Interviewer: The target is an Lrp/AsnC family transcriptional regulator from the TACK group, and the binder is a nanobody.
Target sequence: MVVKAYILVTLTPGSERKVCRKIAENEEVVEVSELYGEYDALLQVRVSNLRELDTFITDKIRSLPDVYLTSTMIVAKQYKGDR
Starting nanobody sequence: QVQLVESGGGLVQAGDSLRLSCAASGRPFSGSRDGWFRQALGKEREFVAVIFVRSGRTYYTDSVKGRFTISRDNAKNTVYLQMNSLKPEDTAVYYCARWQTLTDDNGRPVKKAVYWGQGTQVTVSS

The predicted pose of the binder on its target:
Amino acid sequence: MVVKAYILVTLTPGSERKVCRKIAENEEVVEVSELYGEYDALLQVRVSNLRELDTFITDKIRSLPDVYLTSTMIVAKQYKGDR
Amino acid sequence: QVQLVESGGGLVQAGDSLRLSCAASGRPFSGSRDGWFRQALGKEREFVAVIFVRSGRTYYTDSVKGRFTISRDNAKNTVYLQMNSLKPEDTAVYYCARWQTLTDDNGRPVKKAVYWGQGTQVTVSS
């Protein structure tokens, strides 16, 4: 009963290190990667259910003033990982 | 190398409209997005609007949604912010920004650069 998701975020320019380190402090976050290209970071997240995912995004990610866009992708199936 | 210049700011009354322009000069390059930020006196710079260059998708901060429109003229390499129904709360210096991913000779990304304009003042009196 684990929900895995990837969240793309955009950040205020110059805030990437500060915000990514803050996001990484959350237990729901498995990994934070800074990106080249259209988005600024990719979050890998694990929670118990979809309600917890929505709560996490609202309370811990979108609450940050330097985060101005999030795009959430929920994992349907994983290959090559331990499932 | 990339130089951004904002124009179109000014002093207006509440309810008025303004159109900001942001022209990029120098060598053409592939960017990933263009955006507008603003900074009111005594406050941090805040996000206003962004346009993703390839998809044309746009996003806005909640306080301007429905009133402001970001657009891009690819031929002129220019980004616009149409600001309608202006409010005193919109008073700020407006900055355009452009994200560029720099690549090596094989097209591999090696650096992300963000270029800012110098800012244009928008003042909305009640």
Every structure and every ranking we discuss comes from a computer model scoring the interface, not from a laboratory measurement. The first step is N106S, a substitution in the binder's CDR3. What does it do?

Designer: It leaves the ranking about where it was, so the starting design remains the current lead. Counting straight along the chain, N106 sits in a part of CDR3 that has no lasting contact with the target, and S106 finds none either. Swapping one small polar side chain for another out there probably gives the interface little to notice.

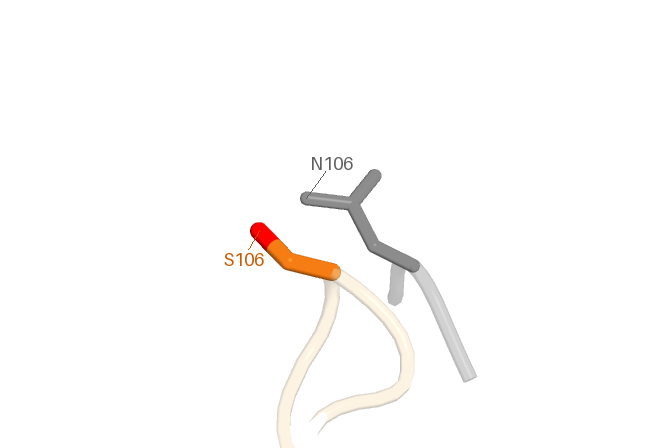
N106S in close-up, with the old side chain gray and the new one orange; no target residue (these are blue in the close-ups) is near enough to be drawn. Only one of the repeated predictions is pictured each time, with dashes for its possible hydrogen bonds; some don't hold up in repeat predictions, and the text doesn't count them.

Interviewer: The next step stays in CDR3 with T101D. How does it compare?

Designer: It ranks higher than the starting design and becomes the current lead, so D101 is carried forward. T101 hydrogen-bonds through its side chain to the backbone of the target's G37, and D101 keeps that bond. Around it, the binder's V110 gains a backbone hydrogen bond to the target's Y36, and the binder's K112 gains one to the backbone of G37. A likely reason for the gain is that a charged side chain can hydrogen-bond more strongly than threonine's neutral one.

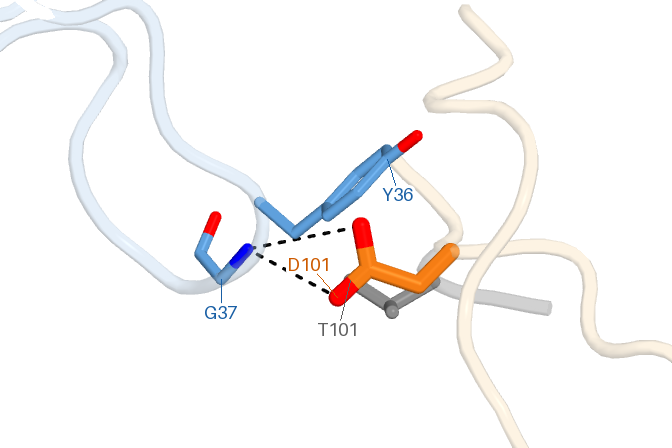
T101D in close-up, with Y36 and G37 of the target.

Interviewer: Now T103Y, two positions along in the same loop. Does the larger aromatic side chain matter?

Designer: Hardly: it scores level with the current lead, which stays in place. T103 has no steady partner on the target, and Y103 does not acquire one. The backbone hydrogen bond from the binder's V110 to the target's Y36 disappears from the model, yet the ranking does not follow it down. Adding size and aromaticity seems to bring little where the side chain doesn't reach the target.

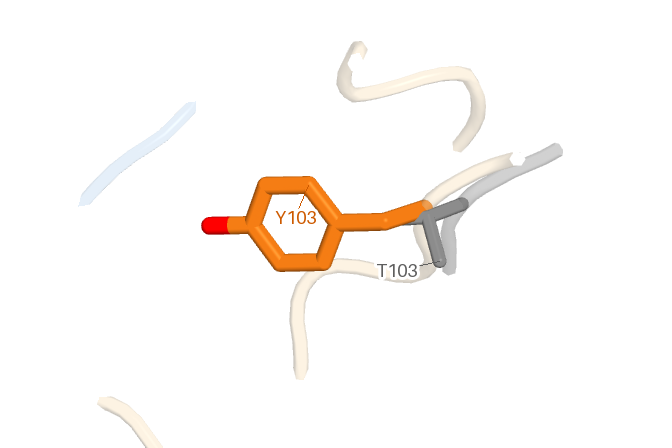
T103Y in close-up; no target residue is near enough to be drawn.

Interviewer: The following step combines three substitutions: S32A in CDR1, with D101N and T103Y in CDR3. What happens?

Designer: The combination ranks far lower, and the current lead is kept. In that lead, S32 makes only marginal contact with the target's G37 and E38, and A32 makes none. N101 lies against the target's Y36 but no longer hydrogen-bonds to the backbone of G37, and the binder's K112 loses its own bond there. T103Y made no real difference alone, so suspicion falls on S32A, D101N or the combination, and this step cannot say which. One plausible contributor is the loss of aspartate's charge.

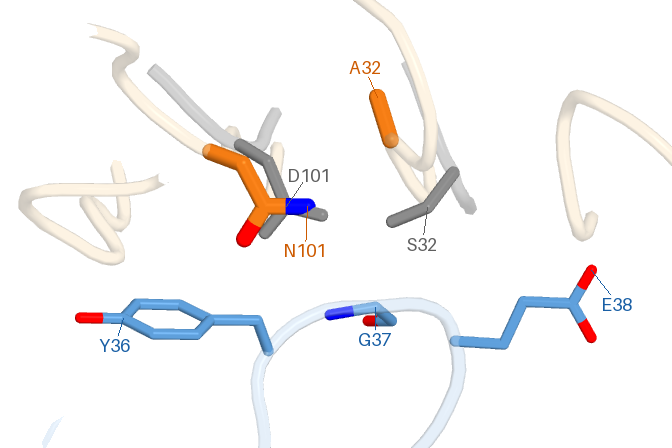
S32A and D101N in close-up, with Y36, G37 and E38 of the target.

Interviewer: Another triple comes next: R33P in CDR1, F52N in CDR2 and D101Y in CDR3. Where does it land?

Designer: Far below the current lead, which stands. The model finds no placement for this variant that can be trusted, so there are no new contacts to read. What is at stake is clear from the lead: R33 forms a salt bridge with the target's D40 and hydrogen-bonds to Y68 and to the backbone of E38; F52 lies against E38, Y39 and L69; D101 bonds to the backbone of G37. Proline cannot supply arginine's positive charge, which may be part of the trouble, but the three changes cannot be separated.

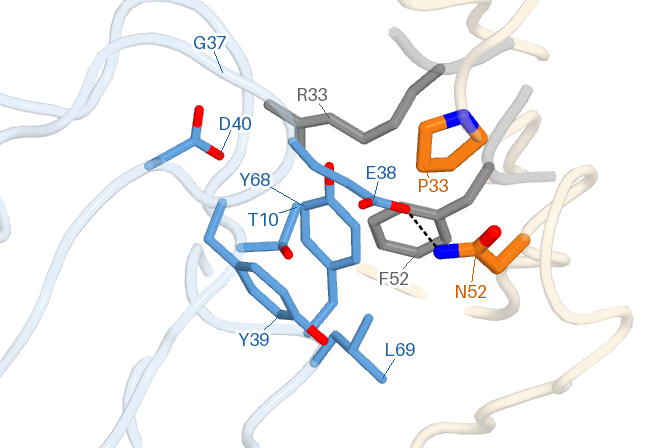
R33P and F52N in close-up, with T10, G37, E38, Y39, D40, Y68 and L69 of the target.

Interviewer: V114N is a single substitution near the end of CDR3, from a greasy side chain to a polar one. What is its effect?

Designer: Its predicted affinity is much the same as the lead's, so V114 stays for now. Both side chains rest against the target's P13, and N114 adds a hydrogen bond to E16. Elsewhere, the binder's S32 and R33 gain hydrogen bonds to the backbone of G37, and W99 reaches Y68. Against that, R33 gives up its bond to Y68, and K112 gives up those to the backbone of G37 and Y39. These gains and losses may roughly cancel.

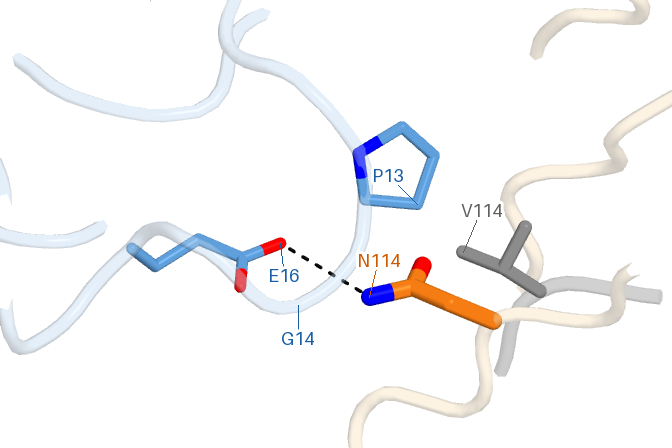
V114N in close-up, with P13, G14 and E16 of the target.

Interviewer: Then F52H in CDR2 is joined by W99V and K112S in CDR3. How does that set fare?

Designer: It scores far below the current lead, which is unchanged. Again the model offers no dependable pose, so the new side chains' contacts are unknown. In the lead, F52 covers parts of the target's E38, Y39 and L69, and W99 rests on P13. K112 forms a salt bridge with D40, touches Y36 and hydrogen-bonds to the backbone of L35, G37 and Y39. All three replacements are smaller, and serine also lacks lysine's charge, so lost contact is a reasonable suspicion, though no single change can be blamed.

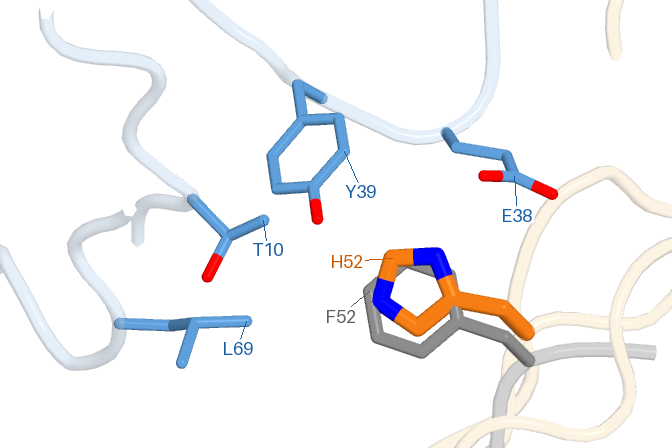
F52H in close-up, with T10, E38, Y39 and L69 of the target.

Interviewer: The next step changes R33T, F52M and D101Y together. Do these versions sit any better?

Designer: No, the trio ranks far lower, and the lead holds. There is no reliable pose here either. Threonine is polar but uncharged, so it cannot replace R33's salt bridge with the target's D40, which may contribute. Methionine keeps F52's greasy character without its aromatic ring, and Y101 removes the aspartate's charge. How the damage divides among them remains open.

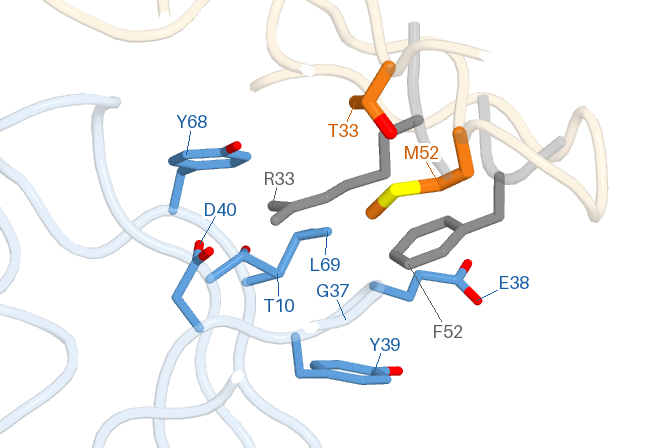
R33T and F52M in close-up, with T10, G37, E38, Y39, D40, Y68 and L69 of the target.

Interviewer: Now F52Y in CDR2 comes with Q100G and V114N in CDR3. What does the model make of it?

Designer: It ranks far higher and becomes the current lead, so Y52, G100 and N114 all carry forward. Y52 still lies against the target's E38 and now hydrogen-bonds to its backbone, while F52's contacts with Y39 and L69 drop out. Neither Q100 nor G100 has a steady target contact, and N114 stays against P13. The binder's R33 also bonds to the backbone of G37, D101 touches Y36, and K112 reaches E16. Some earlier bonds go: R33's to Y68, and K112's to the backbone of G37 and Y39. Tyrosine's added polar group is an attractive explanation, but only V114N has been tried alone, with little effect, so F52Y, Q100G and their interplay cannot be told apart.

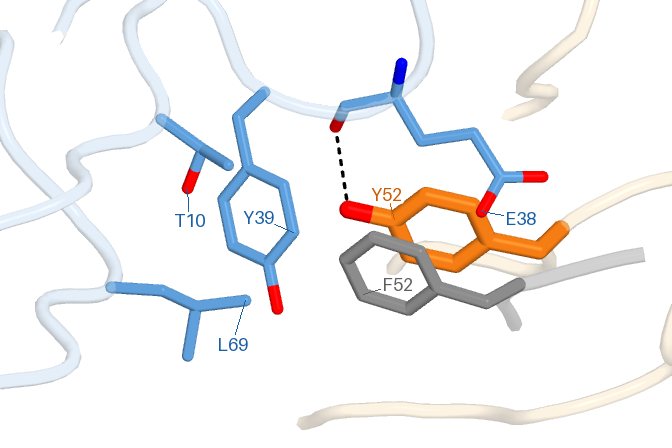
F52Y in close-up, with T10, E38, Y39 and L69 of the target.

Interviewer: On that new lead, V110N puts a polar side chain into CDR3. What follows?

Designer: The predicted affinity is far lower, and V110 stays. In the lead, V110 hydrogen-bonds to the target's Y36 through its own backbone, not its side chain. Asparagine has a backbone too, so that contact alone does not explain the fall, and the variant has no trustworthy pose to consult. Perhaps the loop prefers a greasy side chain here, but that is only a guess.

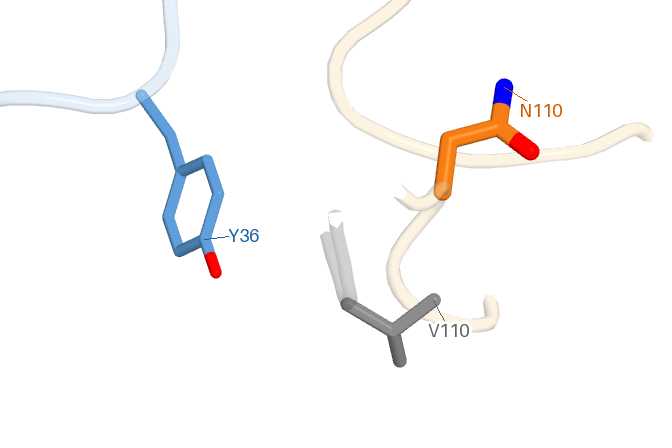
V110N in close-up, the variant laid onto the earlier design's pose, with Y36 of the target.

Interviewer: D101N returns, this time by itself. How does it do?

Designer: It scores below the current lead, a plain drop, so D101 remains. N101 still touches the target's Y36 but loses the hydrogen bond to the backbone of G37, and the binder's K112 no longer reaches E16. Asparagine is nearly the same size as aspartate, so the missing negative charge is the likeliest difference.

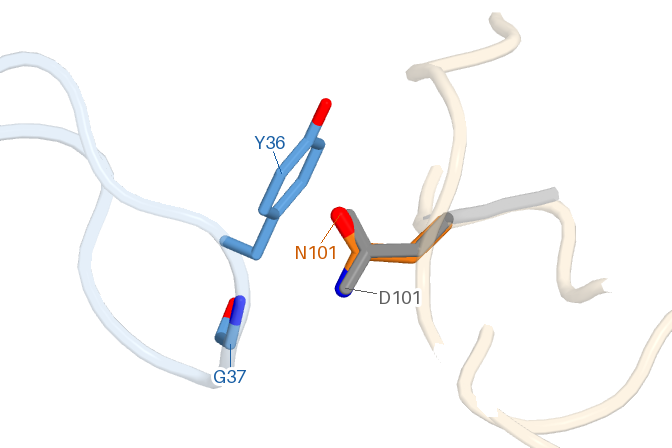
D101N in close-up, with Y36 and G37 of the target.

Interviewer: Back in CDR2, Y52D swaps an aromatic side chain for an acidic one. What is the result?

Designer: It ranks lower, and Y52 is kept. Y52 rests against the target's E38 and hydrogen-bonds to its backbone; D52 instead brings a negative charge close to E38, which is negative as well. Repulsion between like charges is a natural explanation.

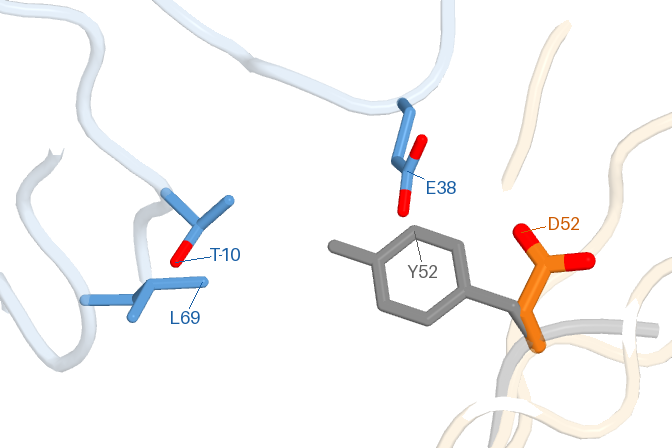
Y52D in close-up, with T10, E38 and L69 of the target.

Interviewer: What about R33S, a lone substitution in CDR1?

Designer: Its predicted affinity is lower than the lead's, so R33 stays. In the lead, R33 forms a salt bridge with the target's D40, lies against E38 and hydrogen-bonds to the backbone of G37 and E38. S33 has no steady contact with the target, and the binder's Y52 loses its bond to the backbone of E38 too. Serine is short and uncharged, so it probably cannot do arginine's work beside these acidic residues.

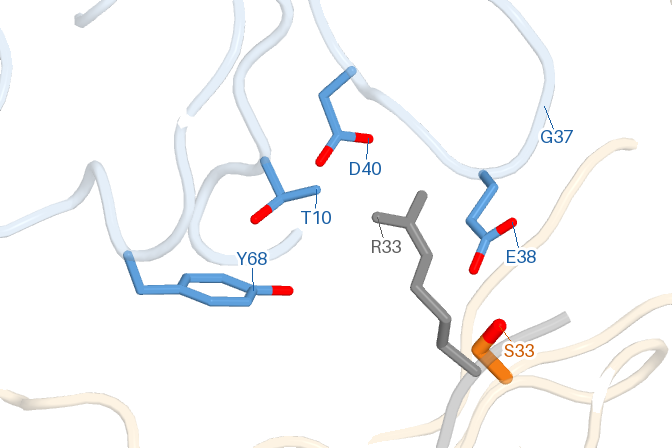
R33S in close-up, with T10, G37, E38, D40 and Y68 of the target.

Interviewer: Y52H keeps a ring at position 52 but makes it smaller. Is that enough?

Designer: Not according to the model: it ranks lower, and tyrosine is retained. H52 still lies against the target's E38 but loses the hydrogen bond to its backbone. The binder's R57 picks up a salt bridge with E38, which evidently does not make up the difference. Histidine's smaller side chain may simply offer less contact.

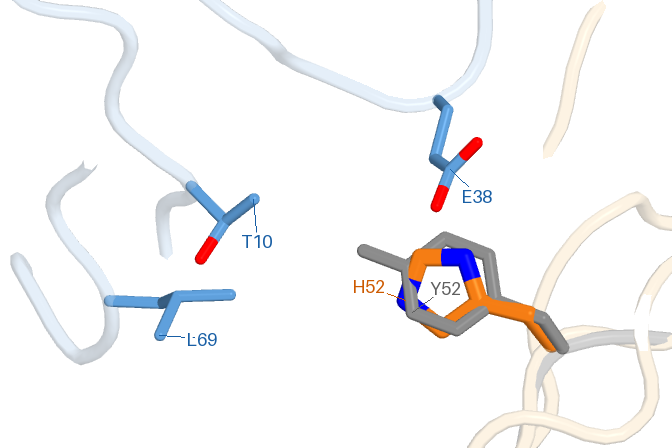
Y52H in close-up, with T10, E38 and L69 of the target.

Interviewer: D101V makes position 101 greasy. How does it compare?

Designer: It scores below the lead, so D101 stays once more. V101 touches the target's Y36, but its side chain cannot hydrogen-bond to the backbone of G37. Other contacts go as well: the binder's R33 against E38, V110's backbone bond to Y36, and K112 against E16. Losing a charged, hydrogen-bonding group is the simplest reading.

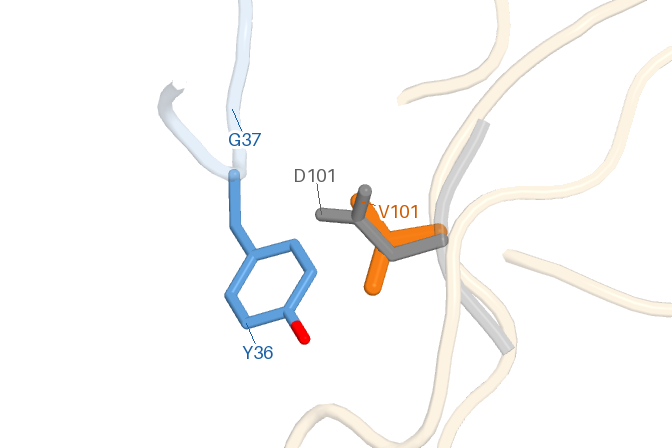
D101V in close-up, with Y36 and G37 of the target.

Interviewer: And W99L, also in CDR3?

Designer: It ranks far lower, leaving W99 in the lead. Both side chains lie against the target's P13, so the contact is kept in name. But the binder's R33 loses its bond to the backbone of G37 and its contact with E38, and W116 comes away from T12; S32 gains a contact with E38. Leucine is greasy but smaller and not aromatic, so it probably covers the proline less well.

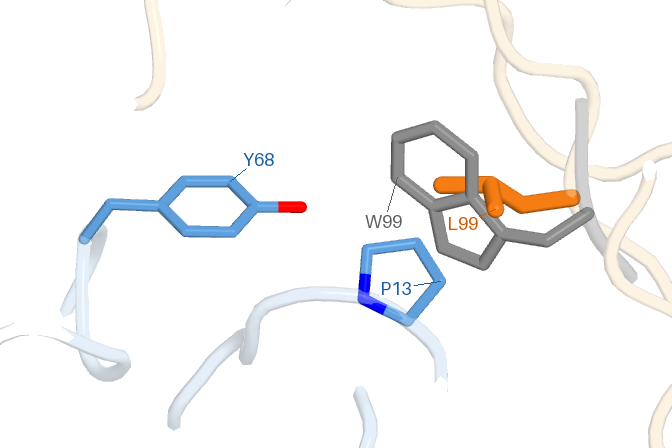
W99L in close-up, with P13 and Y68 of the target.

Interviewer: Which design stands at the end?

Designer: The one carrying T101D, F52Y, Q100G and V114N, which ranks far higher than the starting design.
Final nanobody sequence: QVQLVESGGGLVQAGDSLRLSCAASGRPFSGSRDGWFRQALGKEREFVAVIYVRSGRTYYTDSVKGRFTISRDNAKNTVYLQMNSLKPEDTAVYYCARWGDLTDDNGRPVKKANYWGQGTQVTVSS

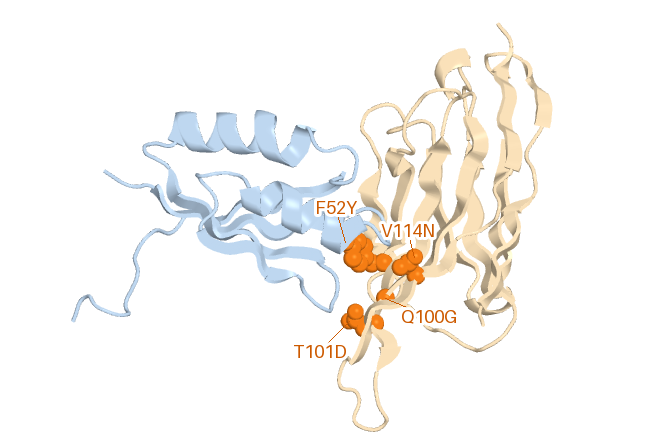
The whole final complex, target pale blue and binder pale orange, with the side chains that differ from the start, at positions 52, 100, 101 and 114, as orange spheres.

Interviewer: So what does this target want from a binder?

Designer: The predictions favor a long, positively charged side chain at position 33, facing the target's E38 and D40. Serine alone ranks lower there, and proline and threonine appear only in combinations that fall far. At 101 they favor aspartate beside Y36 and G37: threonine, asparagine and valine each rank below it in single comparisons.

At 52, tyrosine suits E38 better than histidine or aspartate. Its advantage over phenylalanine is likely but unproven, because that change came with others. At 99, a large aromatic side chain is favored against P13, and leucine is a poor stand-in. Valine at 110 is worth keeping over asparagine, though the contacts don't say why.

K112 looks valuable for its salt bridge with D40, but it was changed only alongside other residues. Position 114 accepts valine or asparagine, and 103 and 106 seem tolerant of the changes tried. What the model advises against is negative charge near E38, giving up the charge at 33 or 101, and trimming the aromatic side chains at 52 and 99.